# Side-chain changes in a minibinder against a hydrogenase maturation protease

The target was a hydrogenase maturation protease from Chromatiaceae.

Target sequence: MPVLILGYGSPIRGDDAFGPLLAEQLEAEASDPRLRVHARHILTADLIPELLDCDRVIFLDAALDTAPGEIRCQRLDPSRAGGSSMAHFLDPRELLAWCEALYDHRPTAWLLSVGAASLDYASYRLSPEVARMIPAVRTHIERLLEQTPSDESRP

Starting minibinder sequence: SSPQEELERALLKELRAIIKELEATFAFLKKVKNKHGLKNLVKILQQVYDKYAALMPGNPDAAKLLKEVAELKAKAQEKVKEVEAEEAASGGS

Predicted structure:
Amino acid sequence: MPVLILGYGSPIRGDDAFGPLLAEQLEAEASDPRLRVHARHILTADLIPELLDCDRVIFLDAALDTAPGEIRCQRLDPSRAGGSSMAHFLDPRELLAWCEALYDHRPTAWLLSVGAASLDYASYRLSPEVARMIPAVRTHIERLLEQTPSDESRP
Amino acid sequence: SSPQEELERALLKELRAIIKELEATFAFLKKVKNKHGLKNLVKILQQVYDKYAALMPGNPDAAKLLKEVAELKAKAQEKVKEVEAEEAASGGS
Repeated sequence: MPVLILGYGSPIRGDDAFGPLLAEQLEAEASDPRLRVHARHILTADLIPELLDCDRVIFLDAALDTAPGEIRCQRLDPSRAGGSSMAHFLDPRELLAWCEALYDHRPTAWLLSVGAASLDYASYRLSPEVARMIPAVRTHIERLLEQTPSDESRP
Repeated sequence: SSPQEELERALLKELRAIIKELEATFAFLKKVKNKHGLKNLVKILQQVYDKYAALMPGNPDAAKLLKEVAELKAKAQEKVKEVEAEEAASGGS
């Protein structure tokens, strides 16, 4: 049973590239049968068919409300109220809510974030604070992959 | 080229990718006839339009892509009306 990984953000806005950059790295490694990985700019309803084919999903992004380089992992529940002041696009919780409402499917979901240090446009590189945390985030992904796939699992 | 010109080229590439993602979303929502999802897509398209118009004022390549965004928004709005009309005709409400 594959785990879906969705890394999202702007690859041209400094640390907002964290999600899609890590997703691209994992996708390029290609040989892990446990994973199905997509890099996206935005989260939209066309991803629902991918959610239907998995019991577990990991969303990867950068966070502004966490200290730079700090890793945060949150178990997510579906919610229509997932739009924040930063959400111009579909929030992970909202995407999960659509999946549940349309197809009665509720994968176990986590949001795995790193605190952003910089969001400057035309920066194609992660800050040192974020880049050095990639190994720790990968370790956290491995821990999530090793958990029993159950709707009662709580990290 | 100038730093601003380099930024705008990167922004155009980003906007092109977002349009493709939104076109795929419209195709899915059209197929399943999800009215609420289509209304949400209209809001997202307006947000994308406003953001990239502000980032690239006066850029003729941006104006072309923003026209595509506006056209997709109009198609999504039309589809909402079609779904609503079908519901009214079948449901009698």

All structures and binding outcomes here came from computational predictions of the complex, and none was measured.

## The binding face of helix 1

The first mutant carried F28M. In the starting design, which served as the parent sequence, binder F28 lay against target A45, D46, I48 and P49. The mutant was predicted to perform worse than its parent and was set aside. It could not be placed reliably on the target, so its contacts were unknown. Methionine is hydrophobic but flexible, and may have covered this helical patch less well than a flat ring.

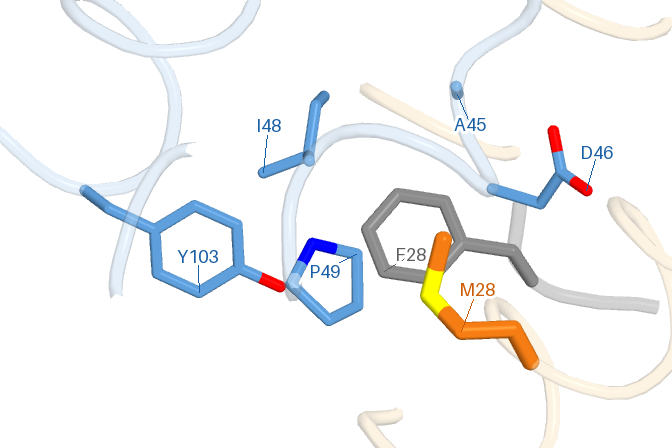
F28M beside target A45, D46, I48, P49 and Y103, with the old side chain in gray, the new one in orange and target residues in blue. Here and below, any dashes link polar atoms that lie close in one sampled model; the description keeps to bonds found in a majority of the models.

E14L replaced a binder glutamate that hydrogen-bonded to target S10 and rested against target I12 and H41. Compared with the parent sequence, predicted binding was weaker. No dependable bound arrangement emerged, but a leucine side chain cannot accept a hydrogen bond, which suggested that the link to target S10 mattered.

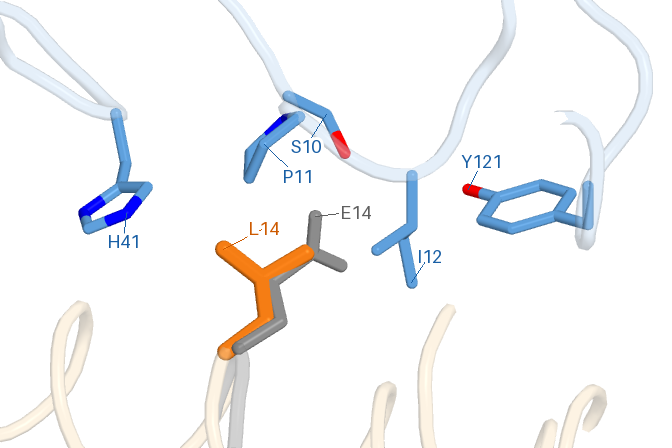
E14L with target S10, P11, I12, H41 and Y121.

T25L changed a threonine that formed hydrogen bonds with target T44 and D46 and also touched target A45. After this change, the binder showed a large loss in predicted affinity, and its position on the target became uncertain. Either the missing hydroxyl or the added bulk could have been responsible, and this mutant alone could not separate the two.

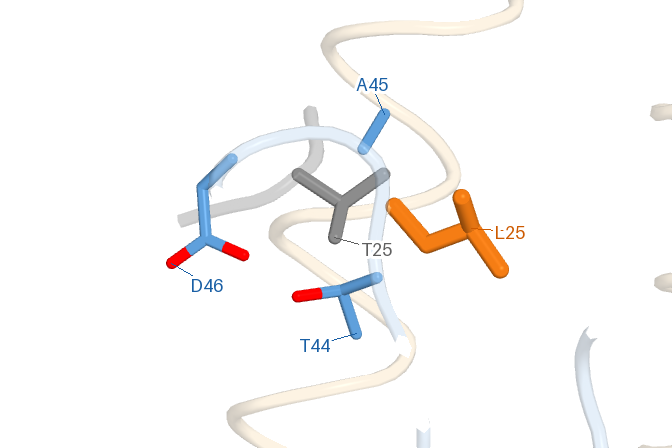
T25L with target T44, A45 and D46.

L22D put aspartate in place of a leucine that leaned on target I42. With the parent sequence as the reference, the computed result was far worse. The mutant had no convincing modelled complex. The likely cause was a charge on a hydrophobic contact, since stripping water from a carboxylate is costly without a polar partner.

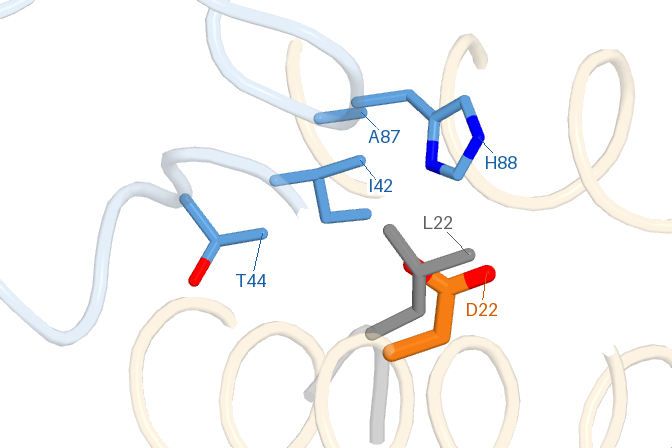
L22D with target I42, T44, A87 and H88.

F28H exchanged the ring lying over target A45, D46, I48 and P49 for an imidazole. Carrying it, the binder was expected to bind far more weakly than the parent sequence. No trustworthy contacts could be assigned. Histidine is aromatic but smaller and more polar than phenylalanine, so a ring alone was apparently insufficient.

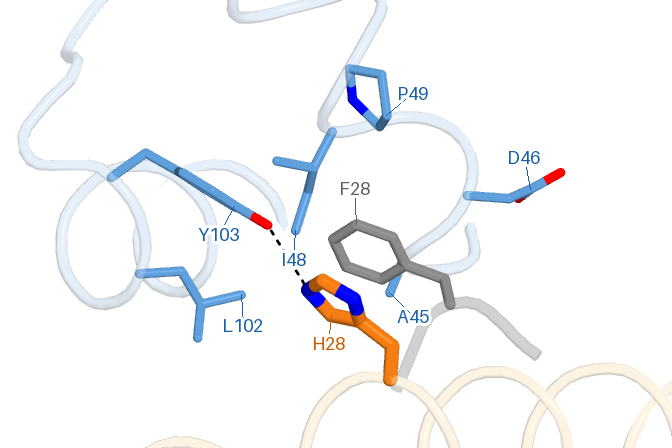
F28H with target A45, D46, I48, P49, L102 and Y103.

## The loop after helix 1

N34F altered a binder loop asparagine that only grazed target W98 and L102. Introducing it was predicted to raise binding greatly, and this mutant became the parent sequence. The phenylalanine settled against both target residues. Tryptophan and leucine offer a broad nonpolar surface, which a phenyl ring probably covered much better than a small polar amide.

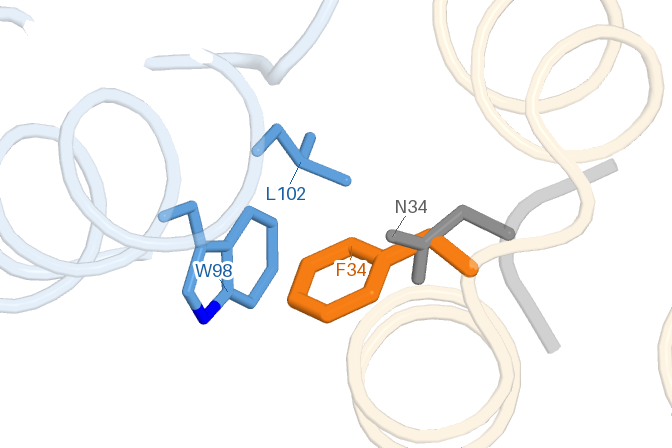
N34F with target W98 and L102.

## Around target S10 and Y121

E14V substituted valine for the glutamate that bonded to target S10 and touched target I12 and H41. Against the target, this mutant was predicted to perform far worse than the parent sequence. Its binding position remained unresolved. Like leucine, valine could not supply the side-chain hydrogen bond, and its short, beta-branched shape may also have suited the helix poorly.

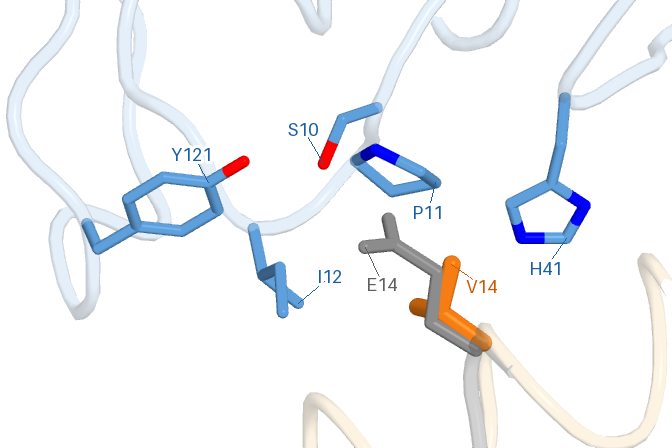
E14V laid onto the earlier design's pose, with target S10, P11, I12, H41 and Y121.

L55P, in binder helix 2, replaced a leucine in contact with target Y121. Relative to the parent sequence, modelled binding was weaker. The proline made no consistent contact with the target. Binder K51 also lost its hydrogen bond to target Y121, and binder L7 lost contact with target A122. Proline lacks the backbone NH that a helix relies on, so a distortion may have spread beyond the changed position.

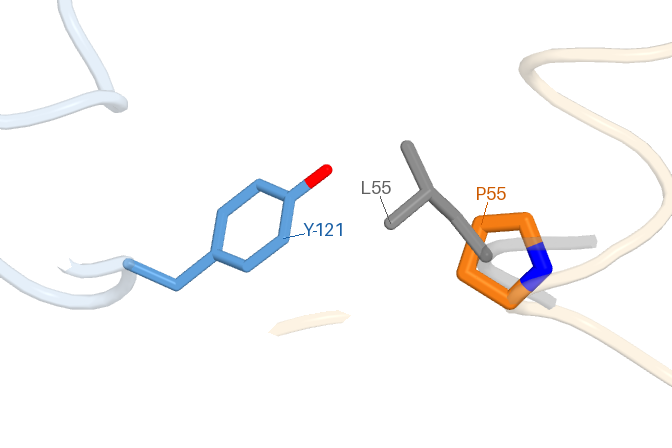
L55P with target Y121.

E14F placed an aromatic ring where the glutamate had met target S10, I12 and H41. The change brought a large loss in predicted affinity relative to the parent sequence. The ring lay against target S10, P11, I12 and H41, but the hydrogen bond to S10 was gone, as was the one from binder K51 to target Y121. Elsewhere, binder A17 and E21 gained contacts with target H41 and I42, respectively, and binder T25 bonded to the backbone of target A45. Taken with the leucine and valine mutants, this suggested that nonpolar contact could not replace the glutamate's polar interaction.

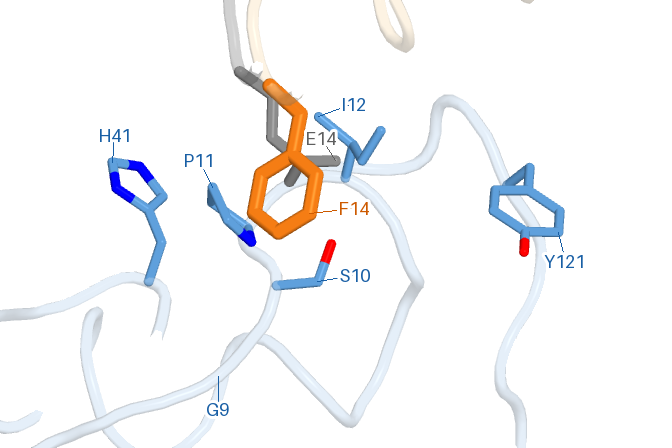
E14F with target G9, S10, P11, I12, H41 and Y121.

## The patches at target W98, H41 and F89

F34L changed the loop phenylalanine that covered target W98 and L102. Set against the parent sequence, the prediction was worse. Leucine still reached both target residues, so the identity of the partners did not explain the difference. The larger, flatter phenylalanine presumably fitted the tryptophan more closely, and it was retained.

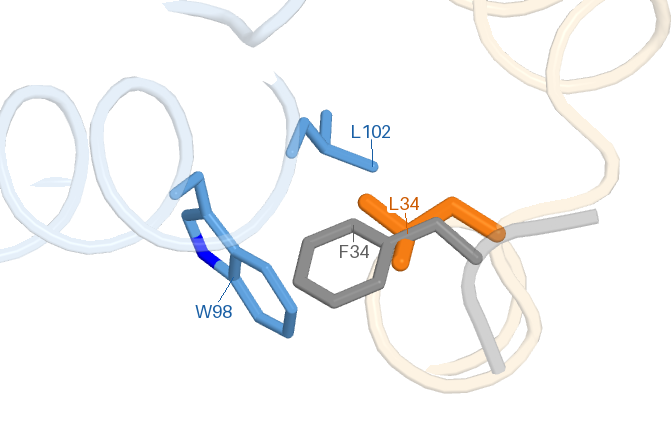
F34L with target W98 and L102.

E21F replaced a helix 1 glutamate that lay along target R40 and H41, hydrogen-bonding to the H41 side chain and to the backbone of target H41 and I42. With this change, the design was predicted to be a weaker binder than the parent sequence. It docked differently, with binder F21 against target A45, I48, L102 and Y103. The glutamate's directional bonds had probably helped hold the helix in register.

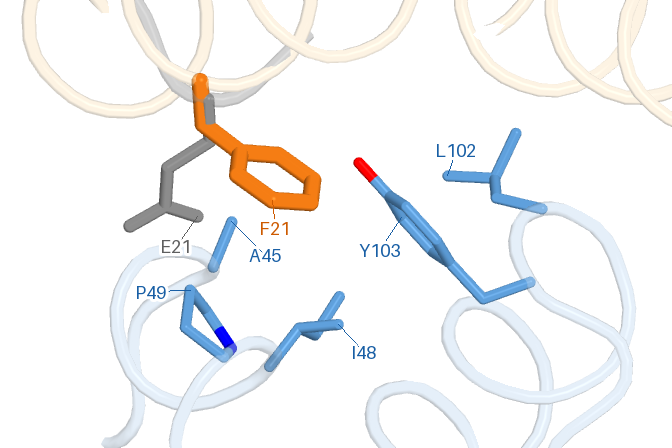
E21F with the old binder laid onto the new pose, beside target A45, I48, P49, L102 and Y103.

Q47Y changed a helix 2 glutamine that made only glancing contact with target A87, H88 and F89. Introducing tyrosine was predicted to raise binding, so Q47Y joined N34F in the parent sequence. The new ring rested against target H88 and F89, and likely turned a loose approach to this target loop into useful packing.

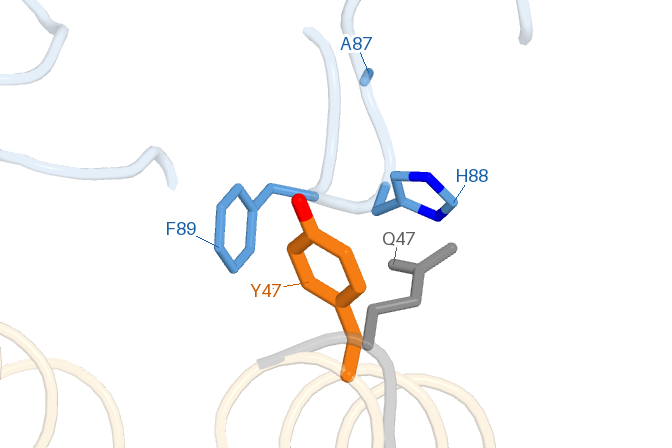
Q47Y with target A87, H88 and F89.

## The ends of helix 1

V32Y enlarged a binder valine that just brushed target Y103. This mutant performed far worse in the predictions than the parent sequence. The tyrosine made fuller contact with target Y103, so the contacts did not account for the loss. Crowding near the binder's loop was one possibility.

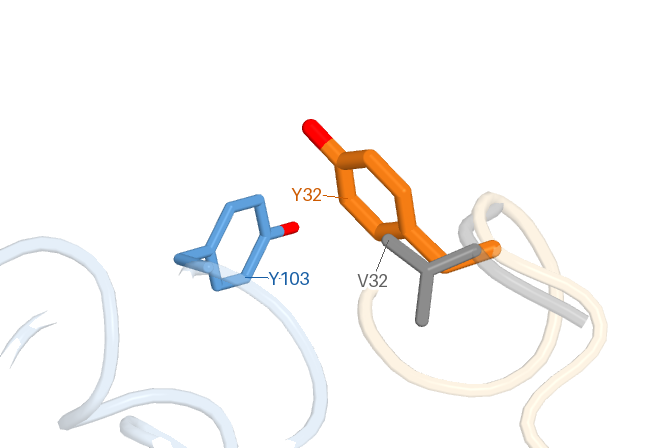
V32Y with target Y103.

E6R reversed the charge of a binder residue in marginal contact with target Y124. Mutant and parent sequence were equivalent in predicted binding, and the change was not kept. Arginine likewise only skimmed target Y124, suggesting that this position was too peripheral for its charge to matter.

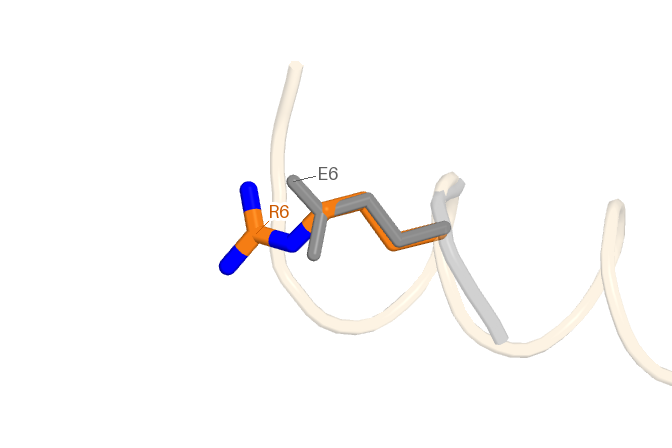
E6R, with no target residue close enough to be drawn.

## Around target D46 and H88

F28T put threonine in place of the phenylalanine that, in this parent, contacted target A45, D46, I48, P49 and Y103. After the change, computed affinity fell steeply. Threonine retained only a faint contact with target A45. Together with methionine and histidine, it pointed to a need for a large, flat, hydrophobic side chain here.

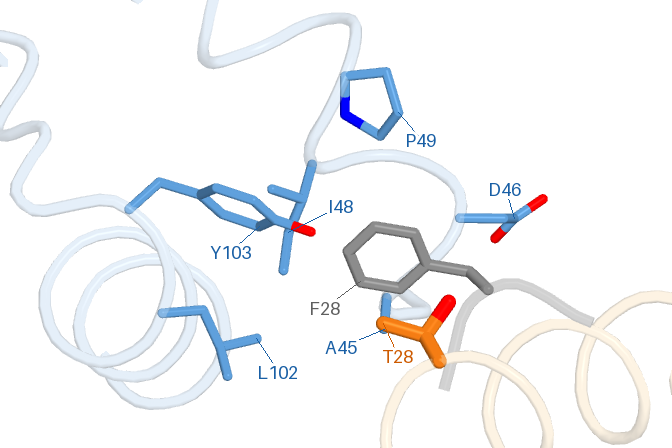
F28T with target A45, D46, I48, P49, L102 and Y103.

T25G removed the binder side chain that touched target T44 and hydrogen-bonded to target T44 and D46. Judged against the parent sequence, the predicted result was better, and the change was carried forward. The glycine backbone bonded to target D46, while the backbone of binder E21 gained a hydrogen bond to target T44. Although glycine usually costs a helix some stability, here it probably allowed a closer approach. The hydroxyl thus appeared dispensable, making bulk the likelier problem in T25L.

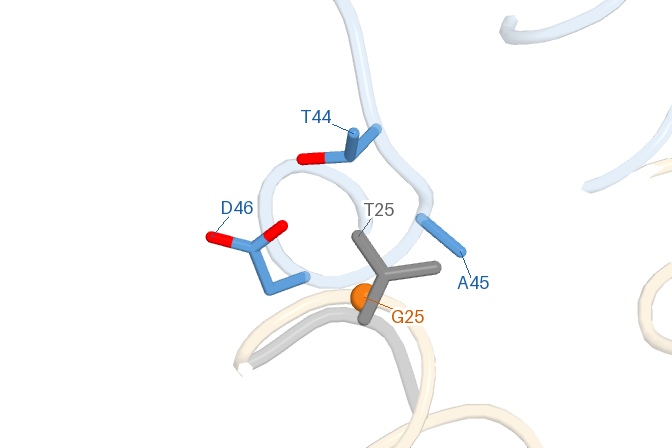
T25G with target T44, A45 and D46.

Y47I replaced the helix 2 tyrosine, which now lay against target F89. Carrying isoleucine, the binder was expected to bind about as well as the parent sequence, so tyrosine stayed. Isoleucine contacted target H88 instead, and binder A17 lost its contact with target H41. This position seemed to benefit from nonpolar surface without requiring an aromatic ring.

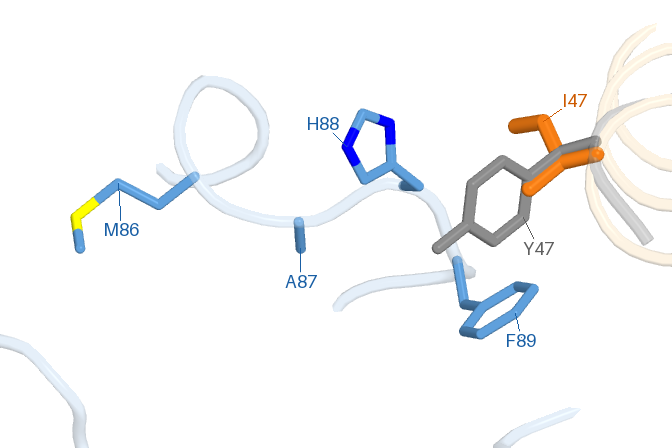
Y47I with target M86, A87, H88 and F89.

## The interface as a whole

The best design of the series carried T25G+N34F+Q47Y. It was predicted to bind far better than the starting design, and its interface was modelled with confidence.

Final sequence: SSPQEELERALLKELRAIIKELEAGFAFLKKVKFKHGLKNLVKILQYVYDKYAALMPGNPDAAKLLKEVAELKAKAQEKVKEVEAEEAASGGS

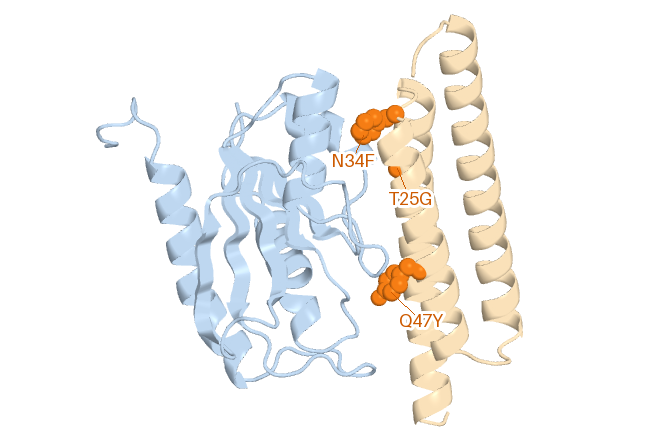
The final complex, with the target in pale blue, the binder in pale orange and the changes T25G+N34F+Q47Y marked as orange spheres.

Along binder helix 1, the predictions favored polar anchors alongside hydrophobic contacts. Glutamate at position 14 bonded to target S10, and glutamate at 21 formed a salt bridge with target R40 and hydrogen bonds with target H41 and I42. Leucine at 22 covered target I42, glycine at 25 left room beside target T44 and D46, and phenylalanine at 28 spanned the patch around target I48 and P49.

Beyond that helix, they favored phenylalanine at binder position 34 against target W98 and L102, tyrosine or isoleucine at 47 beside target H88 and F89, and leucine at 55 against target Y121.

The changes to avoid in the binder, according to the predictions, were hydrophobic replacements at 14 or 21, a negative charge at 22, added bulk at 25 or 32, smaller or more polar side chains at 28 or 34, and proline at 55.